# Side-chain substitutions in a minibinder against a Lachnospiraceae helix-turn-helix protein

The target, a helix-turn-helix protein from Lachnospiraceae or possibly one domain of it, has the sequence: MEESGGTTEKIGERIYKQRKRKRLTQQELADKMYIPKSTISAYENNKVDIKGSVITELSRHLETTPNYLLGYETSNNSFVNEALELLQSIKDEKVQEILIVQIKTITNKLEDTEERRRLHG

The starting design, an 89-residue minibinder, has the sequence: SLSLEEQLDIIAANLRTDIARYERWVDEGDPAADALEDRAMALFRRLSSIVNELEETDPAAAAEYSRAGDELERRVFELMERRDRLAAQ

The two are predicted to dock like this:
Amino acid sequence: MEESGGTTEKIGERIYKQRKRKRLTQQELADKMYIPKSTISAYENNKVDIKGSVITELSRHLETTPNYLLGYETSNNSFVNEALELLQSIKDEKVQEILIVQIKTITNKLEDTEERRRLHG
Amino acid sequence: SLSLEEQLDIIAANLRTDIARYERWVDEGDPAADALEDRAMALFRRLSSIVNELEETDPAAAAEYSRAGDELERRVFELMERRDRLAAQ
């Protein structure tokens, strides 16, 4: 039980964590999905297998991804998330273009450096 | 042995105690609130499982416990929102 981290969590735990994040009671989630509350309870307690179509609907209502619920996405990349928030706040199209050019320049230089290191190493 | 209703009464009493303790720790900013939050959620899942079982033999009683569980869970969510506000200060 204490050893249940993100990598060993079952889908029921992931569902309840996302429902809790959305501050939805079991009844409220059941209402949104047009299914009985007892069905949500069975899902969260790992009592039944969940069809893929239901996993998709759960993901939509819980504003998460099927990959997260299934355990394929166990952590967010904090660098990427921060970068996305910053980029979304920048509305000036000219500035956006400059940033893209700069990012491409940096990535090309990193690739060139790794290529030279590999050839000389 | 304990009936399903007796089990539900015990779990609900434990939840009310944990929720009261959780409220104090949220107001005090005590990080131990995380453990109480997790325990309360585990008790809600157990309560909902027993309610499902009771529904097979006494649907009216199960409905009452189901509503009580929703009320308690909503209270925890209100406290979690308070905790978020305090952390943002």
């Amino acid at each position: 039980m204490e050893e249940s981290g993100g990598t060993t969590e079952k889908i029921g735990e992931r569902i309840y964590k996302q429902r809790k994040r959305k501050r939805l009671t079991q009844q409220e989630l059941a209402d949104k999905m047009y299914i009985p509350k007892s069905t949500i309870s069975a899902y969260e307690n790992n009592k039944v297998d969940i069809k893929g179509s239901v996993i998709t609907e759960l993901s939509r209502h819980l504003e998460t991804t099927p990959n997260y619920l299934l355990g394929y996405e166990t952590s967010n990349n904090s660098f990427v998330n921060e970068a996305l928030e910053l980029l979304q706040s920048i509305k000036d199209e000219k500035v956006q273009e400059i940033l893209i050019v700069q990012i491409k320049t940096i990535t090309n230089k990193l690739e060139d450096t790794e290529e030279r290191r590999r050839l000389h190493g | 042995s304990l009936s399903l209703e007796e089990q539900l009464d015990i779990i609900a009493a434990n939840l009310r105690t944990d929720i009261a303790r959780y409220e104090r720790w949220v107001d005090e900013g005590d990080p131990a609130a995380d453990a109480l939050e997790d325990r309360a959620m585990a008790l809600f899942r157990r309560l909902s499982s027993i309610v499902n079982e009771l529904e097979e033999t006494d649907p009216a009683a199960a409905a009452e416990y189901s509503r009580a569980g929703d009320e308690l869970e909503r209270r925890v969510f209100e406290l979690m929102e308070r905790r978020d506000r305090l952390a943002a200060q």

The site spans helical target residues from Gly12 to Lys20, Gln26 to Glu28 and Lys37 to Asn45, together with the Arg23–Thr25 loop and loop residue Lys47. The binder meets it with its second and third helices.

All structures and binding changes described here are computed predictions, not measurements. Each trial makes one substitution in the best design so far, called the reference, and is compared with it.

## 1. p.Met41Phe

Predicted affinity increases with p.Met41Phe in binder helix 2. Both side chains rest against target Tyr16 and Lys20, so the contacts do not clearly explain the gain. Elsewhere, binder Asn52 trades its contacts with target Ser38 for new ones with Ser41 and Asn45, and binder Asp38 loses its salt bridge to target Lys20. The variant becomes the reference.

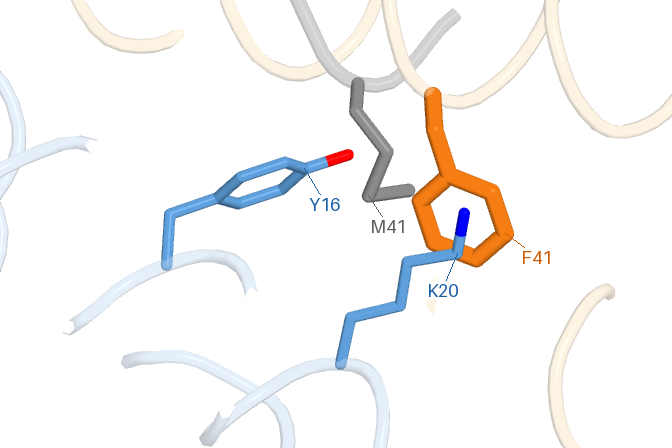
Binder p.Met41Phe beside target Tyr16 and Lys20, with the old side chain in gray, the new one in orange and target residues in blue. Here and below, any dashes link polar atoms that lie close in one sampled model; the text counts only contacts that most of the models share.

## 2. p.Ser48Asn

The helix 2 substitution p.Ser48Asn is expected to reduce affinity sharply. Binder Ser48 hydrogen-bonds to target Gln26, Ser41 and Asn45. Asparagine keeps the bond to Gln26, but holds Ser41 only through its backbone and loses Asn45. The larger amide probably fits poorly among these polar groups, and serine stays.

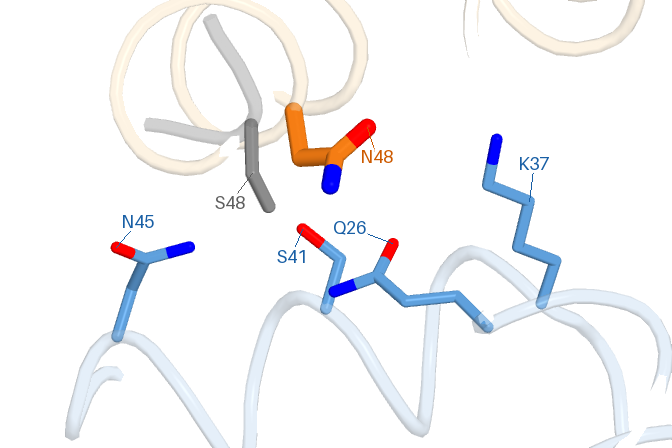
Binder p.Ser48Asn with target Gln26, Lys37, Ser41 and Asn45.

## 3. p.Glu37Gln

Also in helix 2, p.Glu37Gln is predicted to diminish binding. Binder Glu37 only grazes target Lys20, and glutamine has no lasting contact with the target. Because charges attract over a distance, even a loosely placed carboxylate may help near this lysine. The reference keeps Glu37.

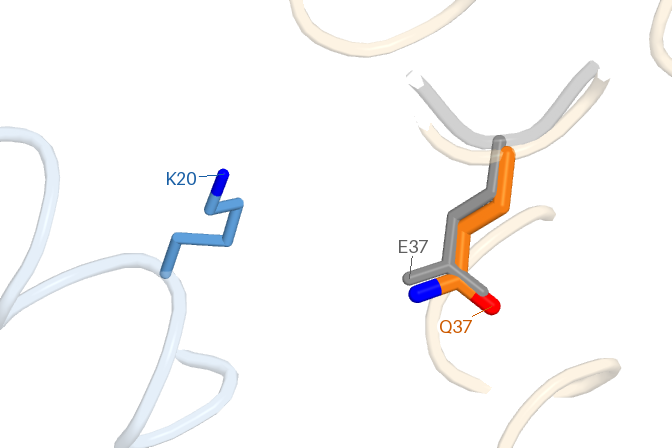
Binder p.Glu37Gln near target Lys20.

## 4. p.Glu81Lys

With p.Glu81Lys in helix 3, predicted affinity decreases. Either side chain lies against target Arg23, but lysine brings a positive charge to an already positive neighbour. Binder Arg74 also loses its hydrogen bond to the Arg23 backbone. Repulsion is a plausible cause, and Glu81 is retained.

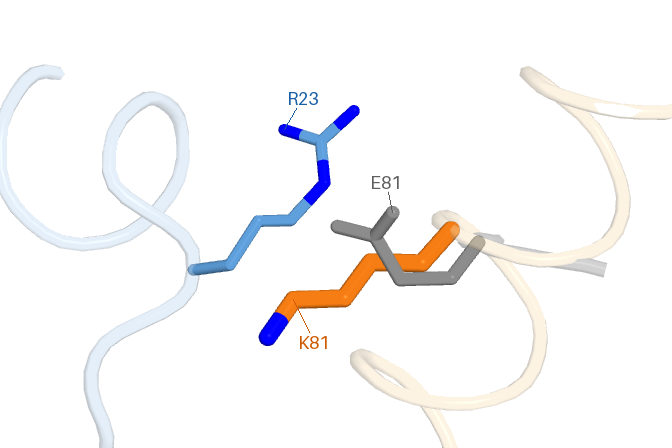
Binder p.Glu81Lys beside target Arg23.

## 5. p.Asp84Glu

Lengthening an acid in helix 3 through p.Asp84Glu is expected to reduce affinity. The salt bridge to target Arg23 survives, although binder Glu73 no longer rests on target Thr25. The contacts offer little explanation; the shorter aspartate may simply make the same pairing more easily. It remains in place.

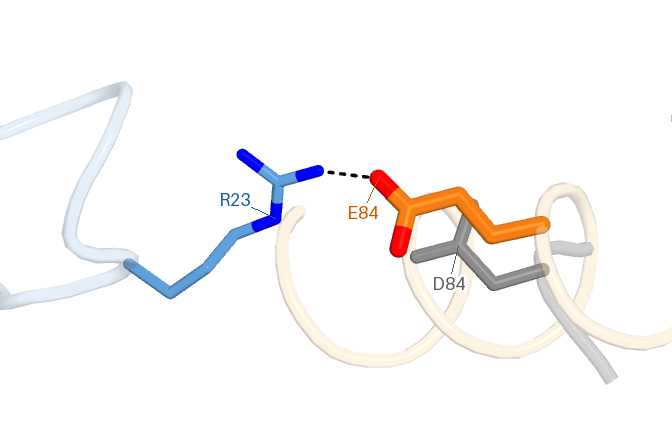
Binder p.Asp84Glu beside target Arg23.

## 6. p.Phe77Gln

Predicted affinity decreases steeply with p.Phe77Gln in helix 3. The ring of binder Phe77 covers target Lys20, Arg23, Leu24 and Thr25. Of this packing, glutamine keeps only Arg23, while adding a hydrogen bond to the Leu24 backbone. That bond apparently cannot replace a broad nonpolar face against the loop, so Phe77 stays.

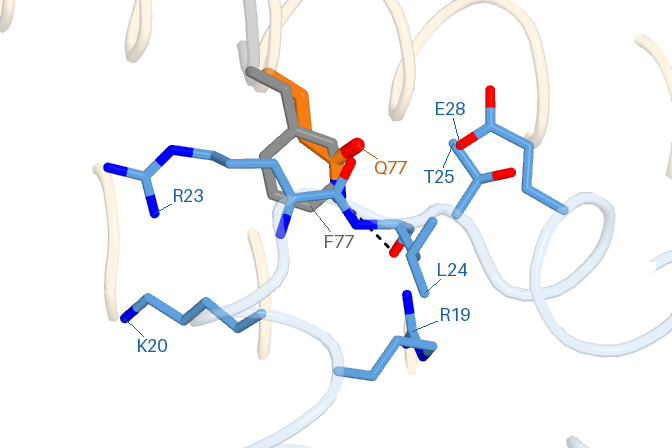
Binder p.Phe77Gln with target Lys20, Arg23, Leu24 and Thr25.

## 7. p.Asp70Tyr

The helix 3 substitution p.Asp70Tyr is predicted to diminish binding severely. Binder Asp70 sits against target Thr25 and Lys37 and forms a salt bridge with the latter. The variant cannot be placed on the target with confidence, so its contacts are unknown. Lost charge and added bulk may both contribute, and the reference is unchanged.

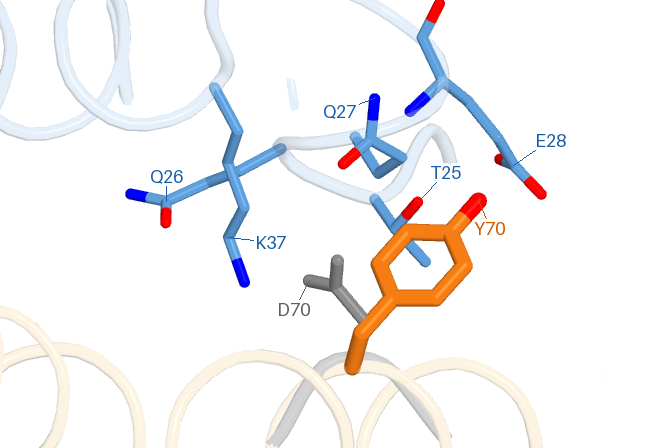
Binder p.Asp70Tyr, laid onto the earlier design's pose, with target Thr25, Gln27 and Lys37.

## 8. p.Phe41Glu

Predicted affinity stays about the same with p.Phe41Glu in helix 2. Glutamate still lies against target Tyr16 but gives up the packing on Lys20, and contacts shift around binder Arg45, Ser48 and Asn52. An aromatic ring therefore seems unnecessary here, perhaps because an acid near target Lys20 offers some compensation. Phe41 remains in the reference.

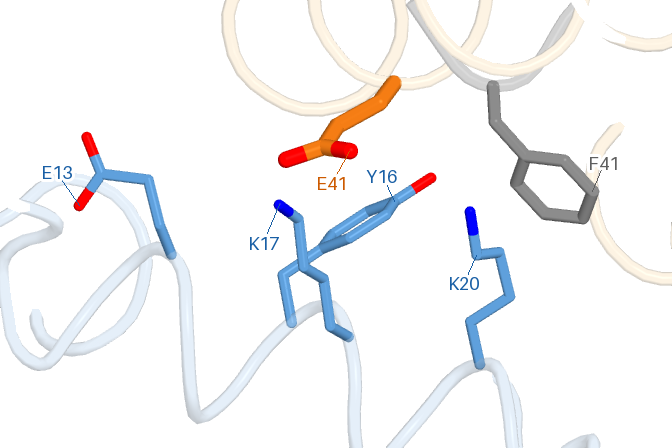
Binder p.Phe41Glu with target Glu13, Tyr16, Lys17 and Lys20.

## 9. p.Asp70Asn

In helix 3, p.Asp70Asn is expected to reduce affinity. Asparagine hydrogen-bonds to target Thr25 and sits against Thr25 and Gln27, but the salt bridge to Lys37 disappears. Since the two side chains are nearly the same size, this points to the negative charge as an important feature of binder Asp70, which is kept.

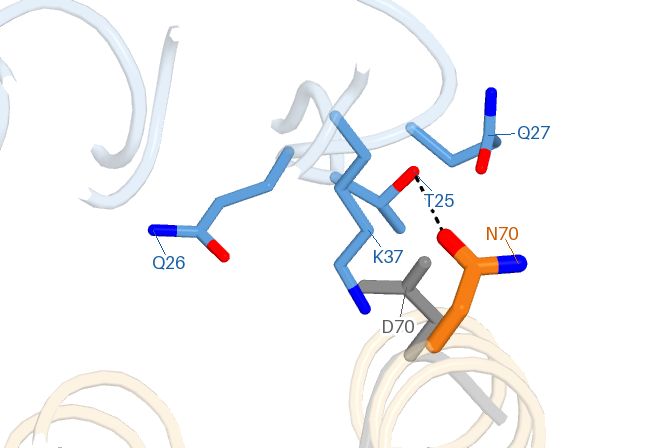
Binder p.Asp70Asn with target Thr25, Gln26, Gln27 and Lys37.

## 10. p.Arg74Asp

A charge reversal in helix 3, p.Arg74Asp, is predicted to diminish binding greatly. Binder Arg74 forms a salt bridge with target Glu28 and a hydrogen bond to the backbone of target Arg23. Aspartate makes neither and puts a negative charge close to Glu28, probably turning attraction into repulsion. Arginine stays.

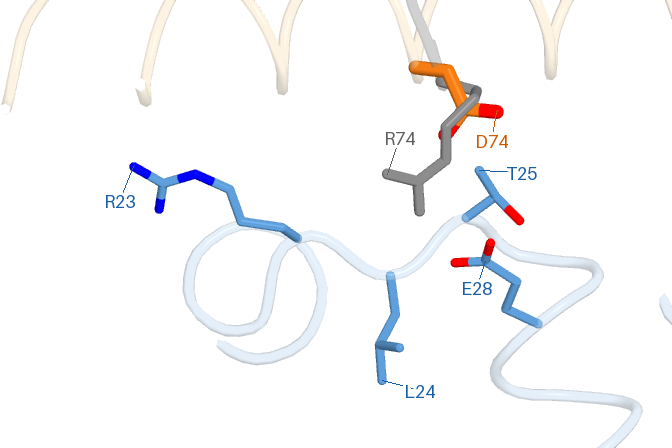
Binder p.Arg74Asp with target Arg23, Leu24, Thr25 and Glu28.

## 11. p.Arg45Val

Predicted affinity decreases when p.Arg45Val is introduced in helix 2. Binder Arg45 pairs with target Glu13, lies along Tyr16 and hydrogen-bonds to the Glu44 backbone. Valine contacts Tyr16 and Glu44, and its backbone bonds to target Asn45, but it lacks the reach and charge to engage Glu13. Packing alone appears insufficient, and Arg45 is retained.

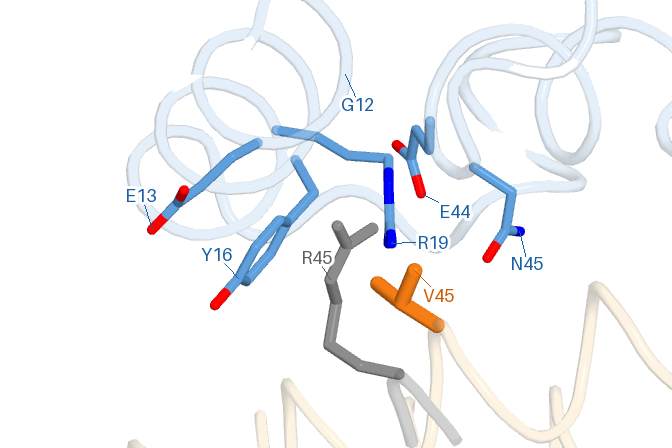
Binder p.Arg45Val with target Glu13, Tyr16, Glu44 and Asn45.

## 12. p.Arg74Phe

The helix 3 substitution p.Arg74Phe is expected to reduce affinity substantially. The ring merely brushes target Thr25 and replaces neither of the arginine's links to Glu28 and the Arg23 backbone. Binder Arg45 also loses its salt bridge to target Glu13. No like charge is introduced this time, which suggests that the arginine's own interactions matter. The reference stands.

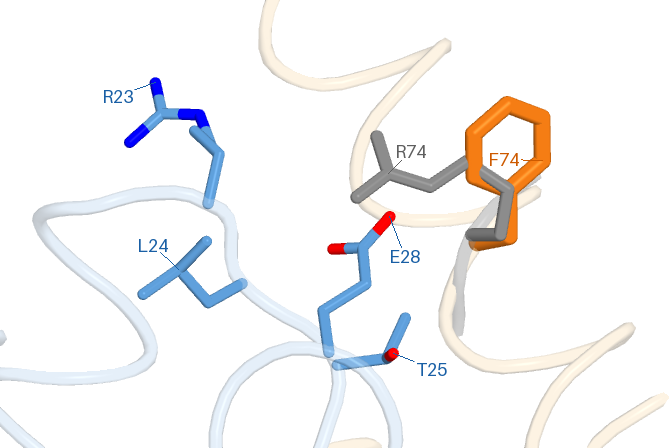
Binder p.Arg74Phe with target Arg23, Leu24, Thr25 and Glu28.

## 13. p.Glu73Asp

With p.Glu73Asp in helix 3, predicted affinity decreases markedly. Aspartate preserves the salt bridge to target Arg19 but loses the packing on Thr25, and binder Asp70 no longer packs against target Lys37. The shorter side chain may reach Arg19 only at the expense of the surrounding fit. Glu73 is kept.

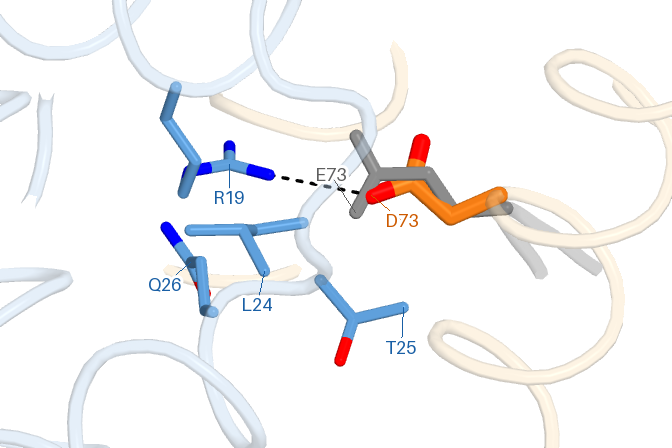
Binder p.Glu73Asp with target Arg19, Leu24, Thr25 and Gln26.

## 14. p.Glu73Arg

At the same position, p.Glu73Arg is predicted to diminish binding strongly. No reliable bound arrangement emerges, so the new contacts cannot be described. Replacing the acidic partner of target Arg19 with another arginine would plausibly bring both repulsion and crowding. The reference again keeps glutamate.

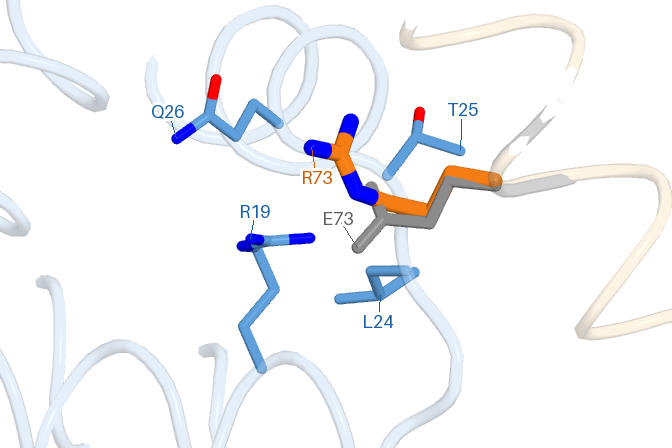
Binder p.Glu73Arg, laid onto the earlier design's pose, with target Arg19, Leu24, Thr25 and Gln26.

## 15. p.Ser48Thr

In helix 2, p.Ser48Thr is expected to reduce affinity considerably. Threonine retains a hydroxyl and the hydrogen bond to target Asn45, but the bonds to Gln26 and Ser41 are gone. Together with the asparagine variant, this suggests a space too tight for even an added methyl group. Ser48 remains.

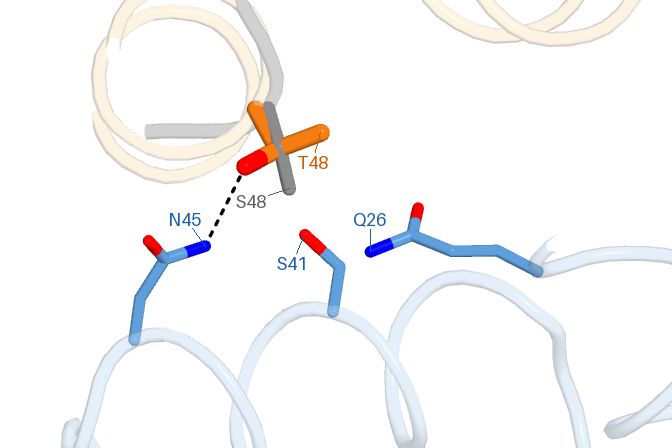
Binder p.Ser48Thr with target Gln26, Ser41 and Asn45.

## 16. p.Asn52Val

The helix 2 substitution p.Asn52Val is predicted to boost binding. Binder Asn52 hydrogen-bonds to target Ser41 and Asn45 and touches Ser41 and Lys47. Valine gives up the hydrogen bonds and nestles against all of these residues, while binder Asp70 gains a bond to the target Gln27 backbone.

The asparagine's contacts shift repeatedly in earlier variants, so a compact nonpolar group may suit this spot better than an unsettled amide. Val52 joins Phe41 in the new reference.

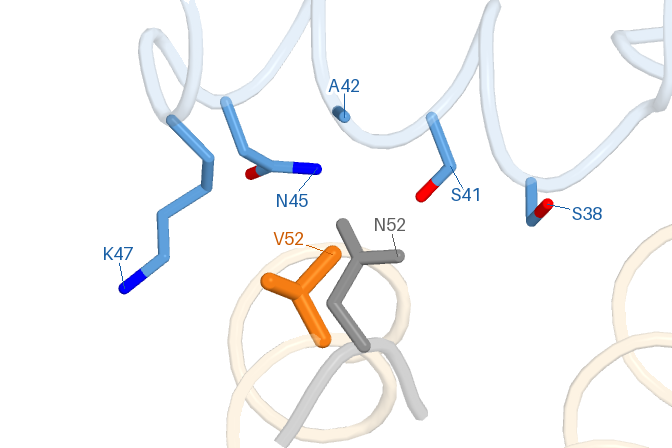
Binder p.Asn52Val with target Ser38, Ser41, Asn45 and Lys47.

## 17. p.Ser48Asn

Repeated in the Val52 background, p.Ser48Asn is expected to reduce affinity by a wide margin. The serine's hydrogen bonds to target Gln26, Ser41 and Asn45 give way to glancing contacts with Arg19, Gln26 and Asn45. Binder Val52 also loses its packing on Asn45. The preference for serine thus holds with either neighbour, and it is retained.

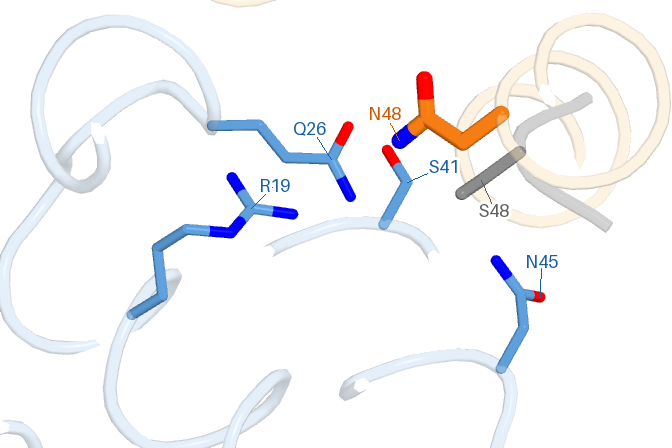
Binder p.Ser48Asn with target Arg19, Gln26, Ser41 and Asn45.

## 18. p.Arg74Tyr

Predicted affinity decreases with p.Arg74Tyr in helix 3. Tyrosine settles against target Thr25 but forfeits the Glu28 salt bridge and the hydrogen bond to the Arg23 backbone. The packing may explain why the penalty is milder than with phenylalanine, although the two trials have different references. Arg74 stays.

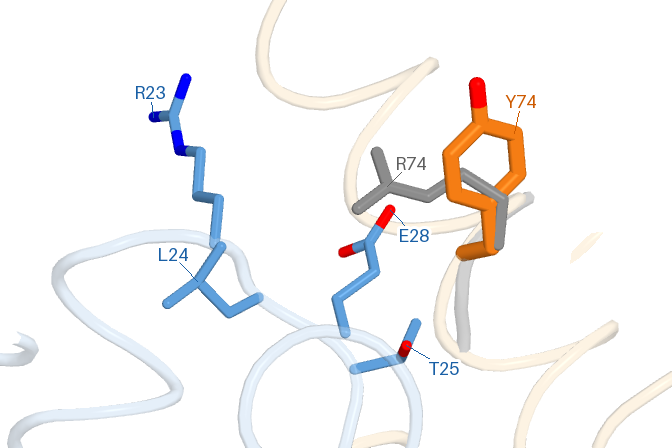
Binder p.Arg74Tyr with target Arg23, Leu24, Thr25 and Glu28.

## 19. p.Arg67Asp

A charge reversal in helix 3, p.Arg67Asp, is expected to enhance affinity. Binder Arg67 makes only marginal contact with target Lys37, which carries the same charge, whereas aspartate forms a salt bridge with it. The gain probably combines relief of repulsion with a new attraction, next to that of binder Asp70. The variant becomes the reference.

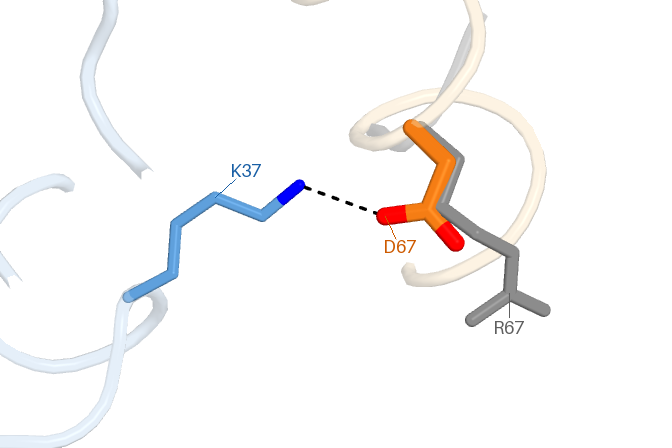
Binder p.Arg67Asp beside target Lys37.

## The best design and what the target favors

The best design carries p.Met41Phe, p.Asn52Val and p.Arg67Asp. Its predicted affinity is much higher than that of the starting design, and its interface is modelled with confidence.

Its sequence is: SLSLEEQLDIIAANLRTDIARYERWVDEGDPAADALEDRAFALFRRLSSIVVELEETDPAAAAEYSDAGDELERRVFELMERRDRLAAQ

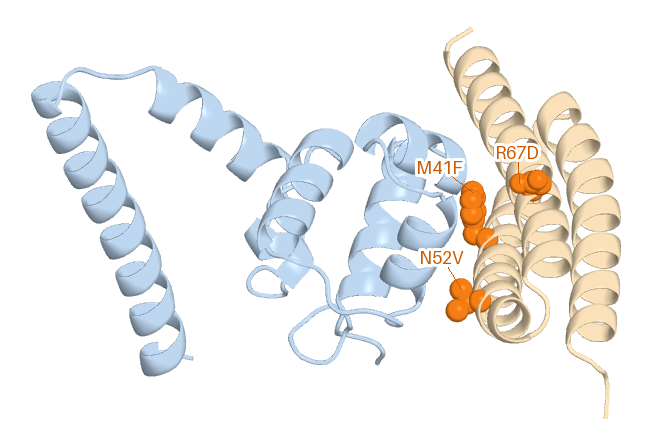
The whole final complex, with the target in pale blue, the binder in pale orange and the side chains that differ from the start as orange spheres.

Along binder helix 3, the predictions favor charges that complement the target. Asp67 and Asp70 pair with target Lys37, which binder Ser66 also hydrogen-bonds. Binder Glu73 pairs with target Arg19, Asp84 with target Arg23, and Arg74 with target Glu28. Length matters as well as charge, with glutamate preferred at position 73 and aspartate at 84. Amid these pairs, the broad ring of binder Phe77 covers target Lys20 and the Arg23–Thr25 loop, with the untested Met80 resting on target Arg23.

Along helix 2, they favor a small serine at position 48 to bond with target Gln26 and Asn45, a compact nonpolar valine at 52 against target Ser41, Asn45 and Lys47, and an arginine at 45 that reaches target Glu13 while lying along Tyr16. Position 41 is more permissive, as phenylalanine improves on methionine but glutamate does about as well as phenylalanine. Peripheral acids at binder positions 37 and 81 also appear worth keeping.

The predictions argue against placing like charges near target Arg19, Arg23, Glu28 or Lys37, and against enlarging binder Ser48. They also disfavor trading the salt bridges of binder positions 45, 70 and 74 for neutral side chains, or the ring at position 77 for a polar amide.